# Substitutions in a minibinder against a Bacteroidia CoA-binding domain-containing protein

The target is a CoA-binding domain-containing protein from Bacteroidia.

Target sequence: MKVTKNQIDTFLEPKKLAVAGVSRNEKKFGHVVFKELSKHGYEVLPINPKTDNINGTTCYPDVESLPENIDSILILTPKFETDKILQSSIKRGIKNIWVQQSSDTKETLRIAEEYEKEIILNKCIFMFAEPIRGVHKFHRTINKIFGALPK

Starting binder sequence: SERERRIRALERELERLKERGDRIYYRMARTIREMQEASFADDEELFERLHRRLQRLFRELMEVVDEMERVFREWQRVRRS

The two are predicted to dock like this:
Amino acid sequence: MKVTKNQIDTFLEPKKLAVAGVSRNEKKFGHVVFKELSKHGYEVLPINPKTDNINGTTCYPDVESLPENIDSILILTPKFETDKILQSSIKRGIKNIWVQQSSDTKETLRIAEEYEKEIILNKCIFMFAEPIRGVHKFHRTINKIFGALPK
Amino acid sequence: SERERRIRALERELERLKERGDRIYYRMARTIREMQEASFADDEELFERLHRRLQRLFRELMEVVDEMERVFREWQRVRRS
């Protein structure tokens, strides 16, 4: 299943998303993602059944408890948890779903193929979210410069 | 002409900088994957080391971007003159 630039832009444009797989532990990948997105202007709604709060931000226990106006979910969970959250997201009707690279299994891919809307797979949020980690600026600079050079 | 040689030299430098930036990009992608794995394995020491590596790679990539912009401005200037 091919993911388009427009699909990624649609996911990120509202600057508001739910994130599953966030913990209070600062030495976990999900926490680093949460902090970086928040620092760069994203409104992040963390999903964690074991706590009400991460760094002053209200946590939601599950996908079903999310506010109605959430259109995007990023799934960063260990592989054994991912498919349950993916199925809940689909059932809830969340429009834009991103399963972080390394969180998916063969079953995840099968579920994604059966779903009529495209799910973002095999991509890392850090490599696409503006202005995280400089990749966007590098690629914009490449496009500007090499678009101006003669062939 | 000397002007044409200068323009080609600047273009070659831009290509070298792009190649260097591409290498940093792939190292960043690999480092992030390793951070995820360290996180799932509860290996906090490795995670922190990889996180510091990612921060260093980010700085290196920004240095490449800054240099590309400088070289590109010179390329534009020389073409106009």

All structures and binding outcomes here come from computational prediction, and none is an experimental measurement.

## E15N + Q36M

In the binder's first helix, E15 lies against target F146, while Q36 touches target F29 and hydrogen-bonds to Q100 and the Q101 backbone. The mutant scores about level with the baseline, the best design so far, so the starting sequence stays. N15 keeps its contact, and M36 lies against target F29, Q100 and S102. Packing may compensate for the lost hydrogen bonds.

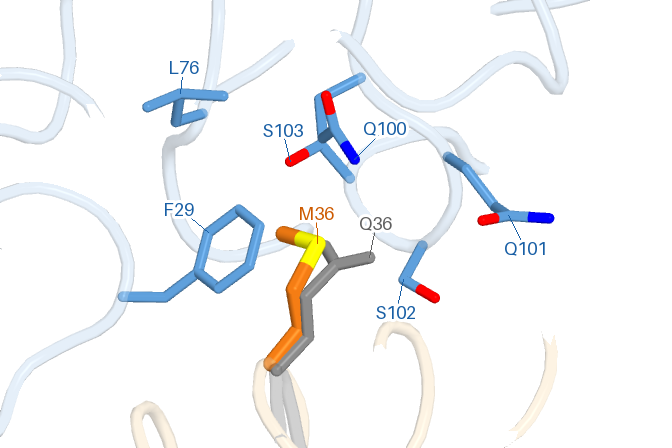
Q36M near target F29 and Q100 to S103, with the old side chain gray, the new one orange and target residues blue. Here and below, any dashes link polar atoms that lie close in one sampled model; the discussion ignores those that don't recur across predictions.

## S39A + L54I

Binder S39, late in the first helix, hydrogen-bonds to target K28 and the F29 backbone. L54, in the second helix, has no steady target contact. The pair is predicted to weaken binding sharply and is dropped. A39 touches F29 without either bond, I54 makes no lasting contact, and binder E44 loses its bond to target N25. The missing serine hydroxyl is the likelier cause, though it is not tested alone.

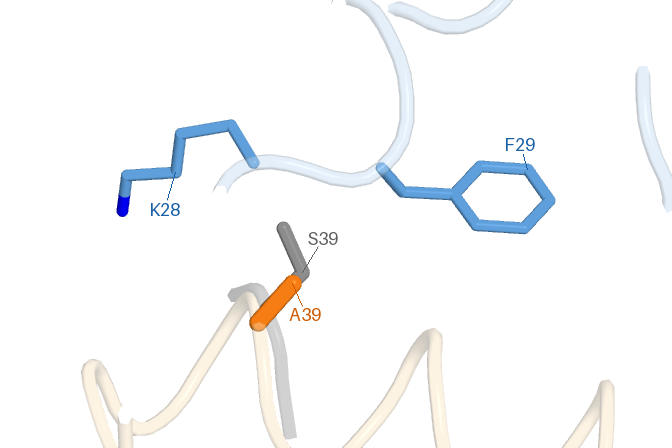
S39A beside target K28 and F29.

## E15R + I32L

Binder E15 meets target F146, and I32, in the first helix, sits against target F29 and F126. Predicted binding hardly changes, and the baseline stands. R15 still touches F146, suggesting that charge matters little there. L32 extends its contacts to target C124 and M127 without an evident benefit.

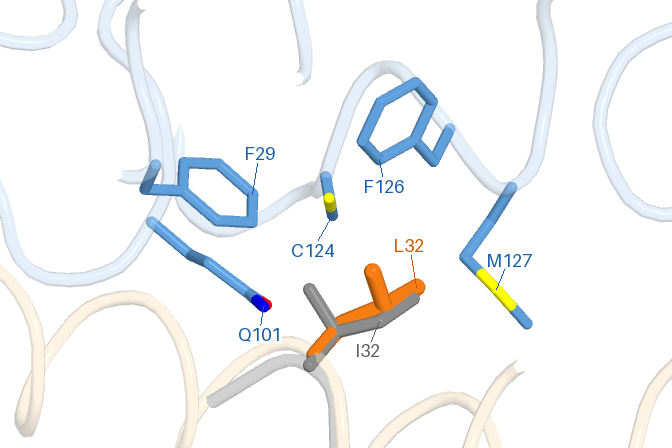
I32L among target F29, C124, F126 and M127.

## F40M + E69D

Binder F40 rests on target loop residues T77 and P78, while E69, in the second helix, only grazes target K137, T141 and K144. The changes are computed to be neutral and are not kept. M40 just brushes target S102, and D69 forms a salt bridge with K144. Either the effects cancel or neither matters much.

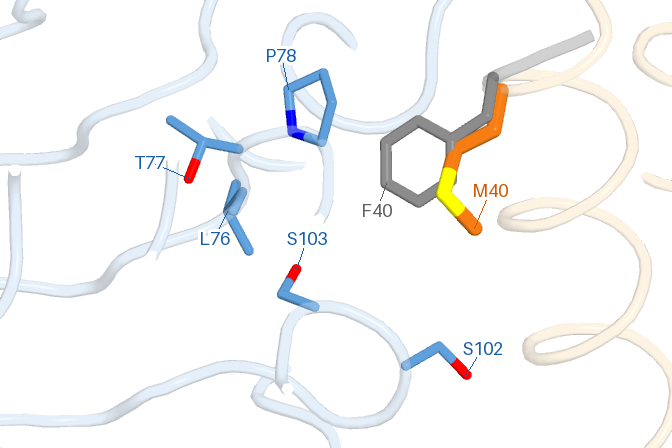
F40M near target T77, P78 and S102.

## Y25I + S39F

Y25, in the binder's first helix, contacts target M127, V135 and H139, and S39 bonds to target K28 and F29. This mutant scores far below the baseline and is discarded. The binder shifts: I25 meets target V135 and F138, F39 ends up at target I120, and binder I32 and Q36 leave F29. A phenyl ring probably cannot fit where the serine sits.

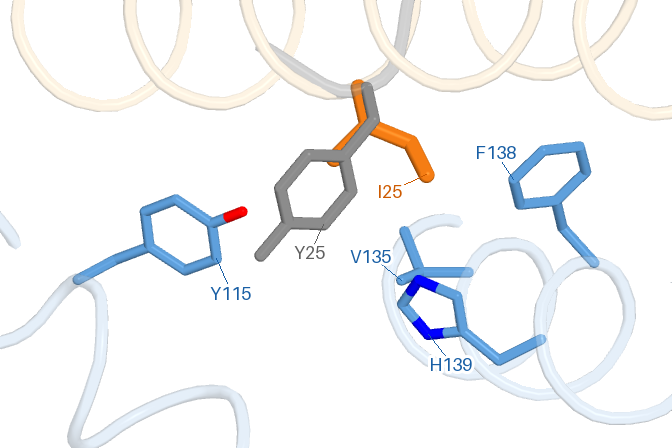
Y25I near target V135, F138 and H139, with the old binder laid onto the new pose.

## D42G + E44D

D42, in the loop between the binder's helices, forms a salt bridge with target K28. Nearby E44 hydrogen-bonds to target N25 and touches K27. The pair is expected neither to help nor to hurt, so the baseline stays. The bridge and the hydrogen bond both disappear, while D44 still touches K27. These polar links seem dispensable, perhaps because water competes for them.

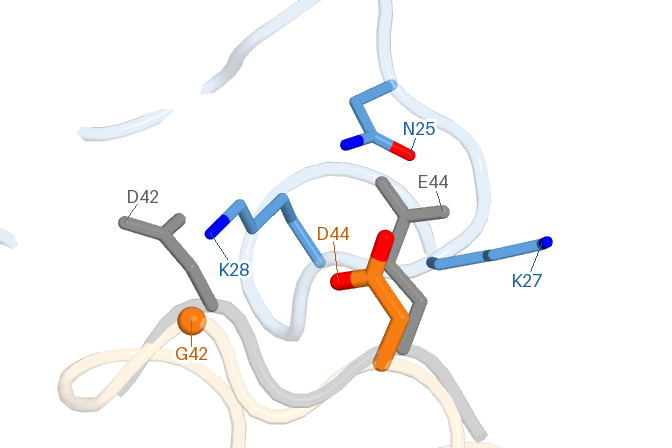
D42G and E44D beside target N25, K27 and K28.

## S39Y + F58Y

Binder S39 bonds to target K28 and F29, and F58, in the second helix, lies over target G134. The combination is computed to be strongly unfavorable and is set aside. The binder cannot be placed reliably, so its contacts are unknown. Crowding at position 39 would fit the phenylalanine result, but F58Y could contribute.

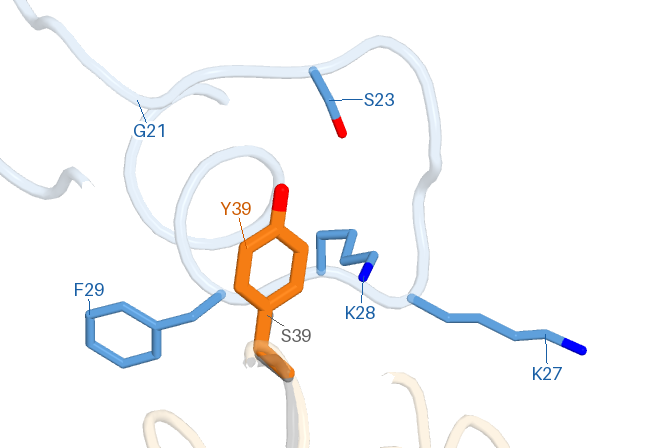
S39Y near target K27, K28 and F29, with the mutant laid onto the earlier design's pose.

## F40L + E69Q

Binder F40 covers target T77 and P78, and E69 skims target K137, T141 and K144. With predicted binding essentially unchanged, the baseline is retained. L40 keeps only P78, and Q69 brushes T141. Position 40 apparently does not need a ring.

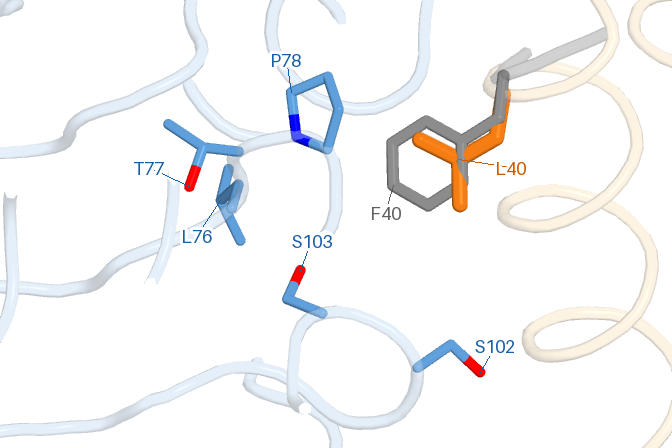
F40L beside target T77 and P78.

## E11M + V64K

E11, early in the binder's first helix, is in faint contact with target L149 and P150, as is second-helix V64 with target F138. The mutant scores alongside the baseline and is not adopted. M11 settles against L149 and P150, while K64 has no stable partner. Extra hydrophobic contact at this edge seems to add little.

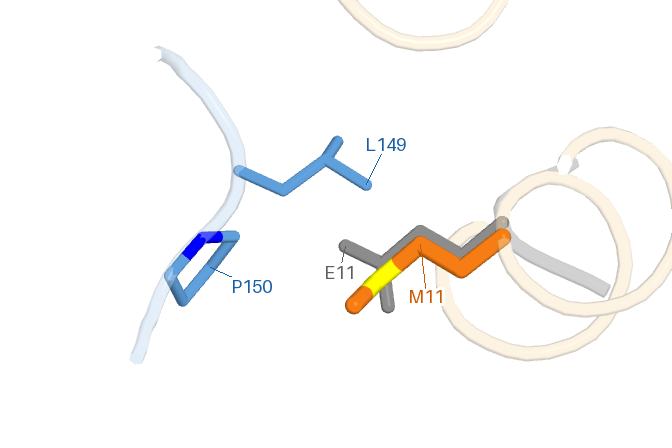
E11M beside target L149 and P150.

## F40Y + L54F

Binder F40 touches target T77 and P78, while L54 has no regular partner on the target. Again the computed effect is negligible, and neither substitution is kept. Y40 hydrogen-bonds to the T77 backbone, and F54 reaches target M127. Both positions appear to tolerate these rings, but added contacts do not guarantee a gain.

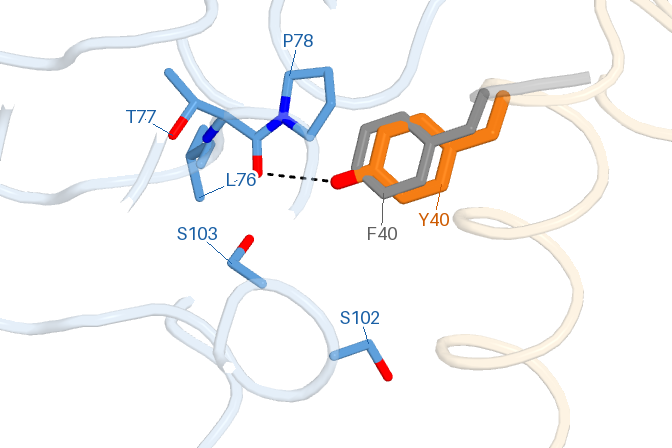
F40Y beside target T77 and P78.

## A29E + F47L

A29, in the binder's first helix, lightly touches target Q101 and M127. Second-helix F47 nestles against target K27, K28, F29 and V32. The pair is expected to hurt binding, and the baseline stands. L47 loses F29 and V32, binder H51 also loses V32, and E29 lies against M127. Leucine may underfill the site, although a charge beside methionine could cost something too.

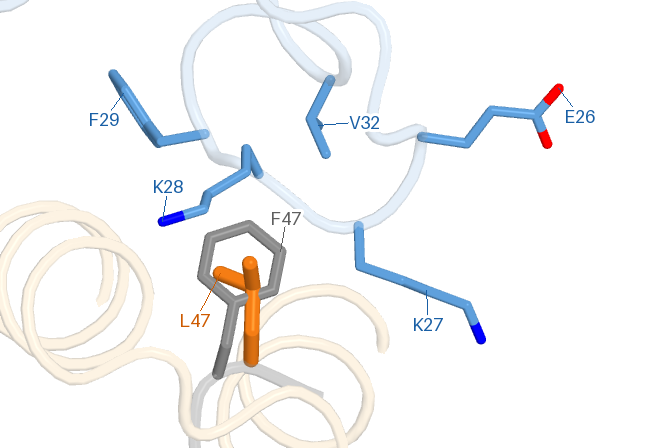
F47L beside target K27, K28, F29 and V32.

## G21I + F47Y

Binder G21, in the first helix, just reaches target F138, and F47 contacts target K27, K28, F29 and V32. A large loss of binding is predicted, so the mutant is dropped. I21 meets F138, Y47 retains only F29, and binder E15 and K18 lose target F146 and I142, respectively. Either the added bulk at 21 or the hydroxyl at 47 may disturb the fit.

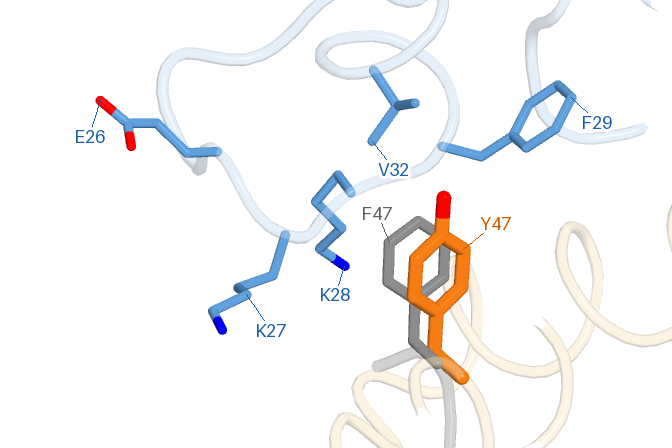
F47Y near target K27, K28, F29 and V32.

## D22Y + F58E

First-helix D22 of the binder scarcely contacts target F138, and F58 lies over target G134. The pair is predicted to strengthen binding and becomes the baseline. Y22 rests against F138, while E58 touches target I132 and hydrogen-bonds to the R133 and G134 backbone. Binder E69 also bonds to target T141. Tyrosine plausibly suits an aromatic neighbor, and a carboxylate suits backbone amides near the start of a helix, but their contributions cannot be separated.

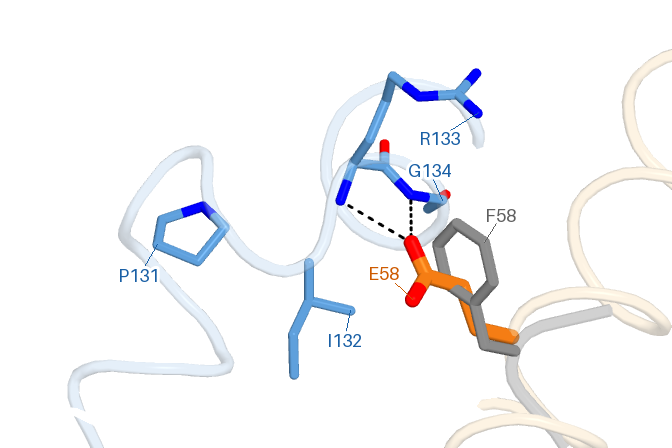
F58E beside target I132, R133 and G134.

## F40L + L61Y

Binder F40 rests on target T77 and P78, and L61, in the second helix, on target G134, V135 and F138. The mutant scores below the new baseline and is not kept. L40 holds only P78. Y61 keeps the same partners, but binder E58 loses its backbone bonds and M28 loses target V135. Since F40L was tolerated earlier, crowding by the tyrosine is the likelier explanation.

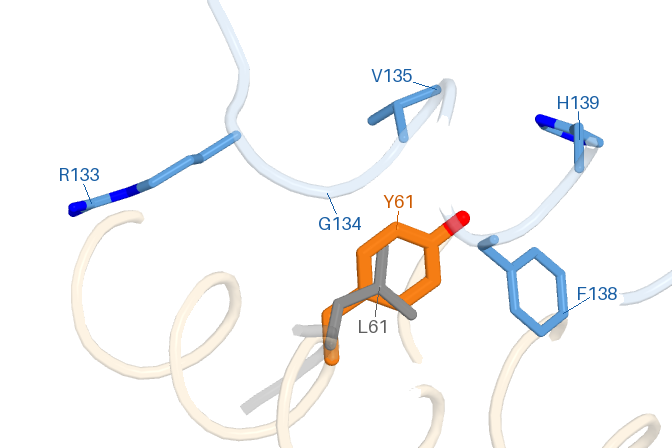
L61Y beside target G134, V135 and F138.

## S39V + F47L

Binder S39 and F47 both engage target K28 and F29, with F47 also reaching K27 and V32. Replacing them is expected to hurt badly, and the baseline stays. Each new residue touches only F29, which binder I32 and Q36 now lose. Valine lacks the hydroxyl and leucine the broad ring, so both may loosen the hold on this target segment.

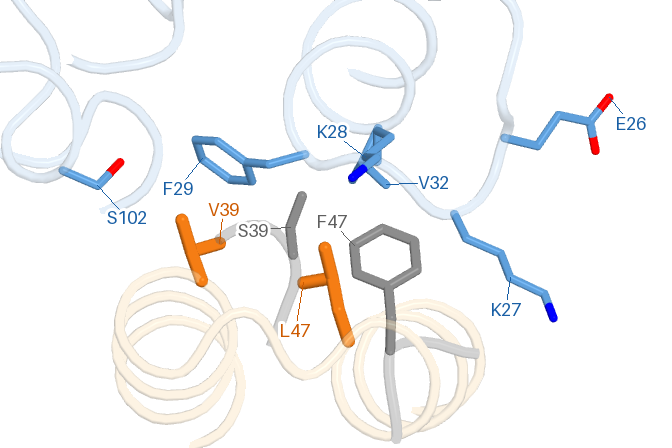
S39V and F47L near target K27, K28, F29 and V32.

## E69M + F72P

In the binder's second helix, E69 hydrogen-bonds to target T141, and F72 covers target K144, I145 and A148. The pair is computed to be unfavorable and is discarded. M69 only grazes T141, and P72 keeps just I145. Position 69 has tolerated other residues, so suspicion falls on proline, which offers less surface and tends to disrupt helices.

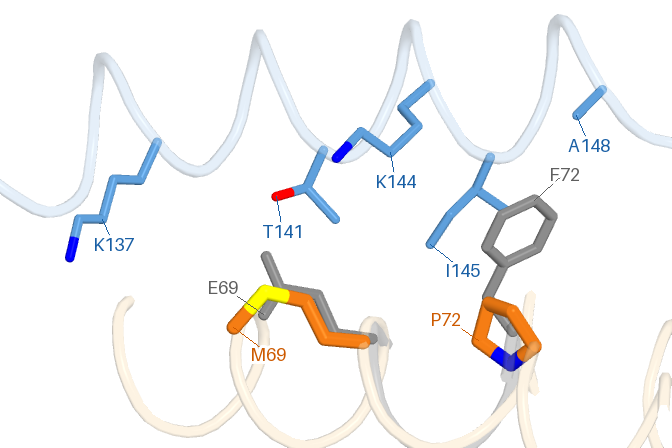
E69M and F72P near target T141, K144, I145 and A148.

## M68Y + F72V

Binder M68 contacts target F138, I142 and I145, a helical turn from where F72 meets target K144, I145 and A148. These substitutions are predicted to weaken binding and are not carried forward. Y68 trades F138 for T141, V72 keeps only I145, and binder E15 and K18 lose target F146. A smaller residue at 72 may again leave the surface poorly covered, though Y68 could share responsibility.

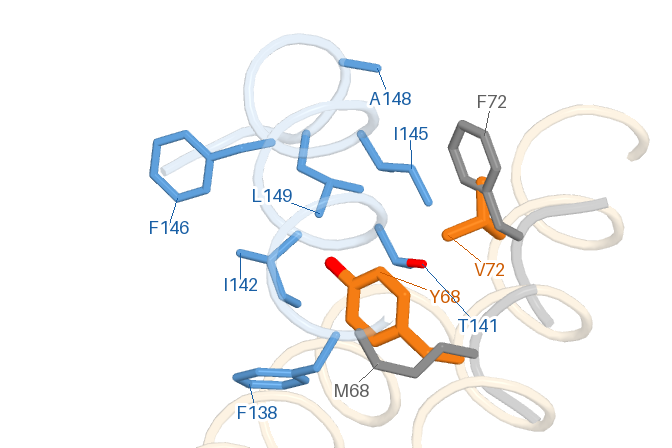
M68Y and F72V near target F138, T141, I142, I145 and A148.

## E15R + Y25F

Binder E15 touches target F146, and Y25 touches target M127, V135 and H139. The mutant scores about the same as the baseline, which remains in place. Both new residues keep those partners, suggesting that the tyrosine hydroxyl contributes little.

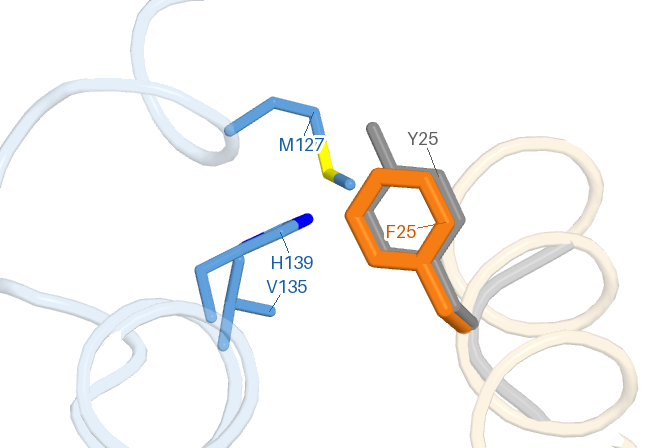
Y25F beside target M127, V135 and H139.

## Y25I + A29M

Binder Y25 lies against target M127, V135 and H139, while A29, one turn along, hardly reaches M127. The pair is expected to help binding and becomes the baseline. I25 contacts target V135 and F138, and M29 takes over M127, plausibly sharing this hydrophobic surface more effectively. Y25I's earlier result therefore probably reflects its partner, S39F. Binder E58 loses its backbone hydrogen bonds here, so they seem inessential.

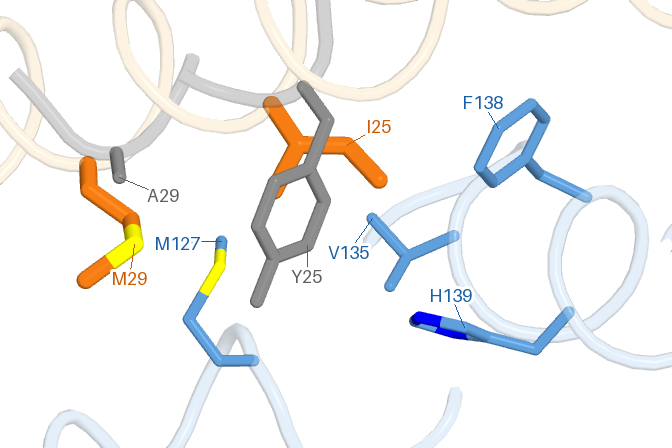
Y25I and A29M among target M127, V135, F138 and H139.

## What the predictions favor against this target

The best design carries D22Y + Y25I + A29M + F58E. It scores far above the starting binder, with a confidently predicted interface.

Final binder sequence: SERERRIRALERELERLKERGYRIIYRMMRTIREMQEASFADDEELFERLHRRLQRLERELMEVVDEMERVFREWQRVRRS

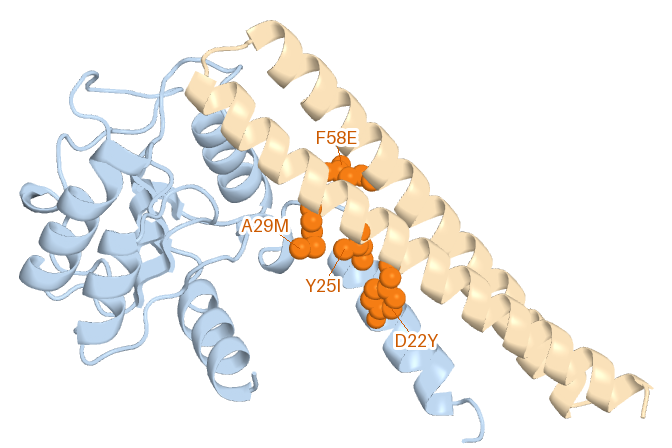
The final complex, with the target pale blue, the binder pale orange and the side chains that differ from the start as orange spheres.

Around target K27 to V32, the predictions favor a small hydrogen-bonding serine at binder position 39 and phenylalanine at 47. Every mutant that replaces either scores lower, although each carries a second substitution.

Across target M127, V135 and F138, they favor hydrophobic coverage by binder Y22, I25, M29 and L61, with glutamate at 58 beside the target's I132 loop. These gains come in pairs, so no single substitution earns the credit. Toward target I145 and A148, they favor keeping the large nonpolar binder residues M68 and F72.

Binder positions 11, 15, 40, 42, 44 and 69 look permissive, and extra contacts there bring no evident predicted gain. The changes to avoid are replacing S39 or F47, putting tyrosine at 61, and shrinking F72 or turning it into proline.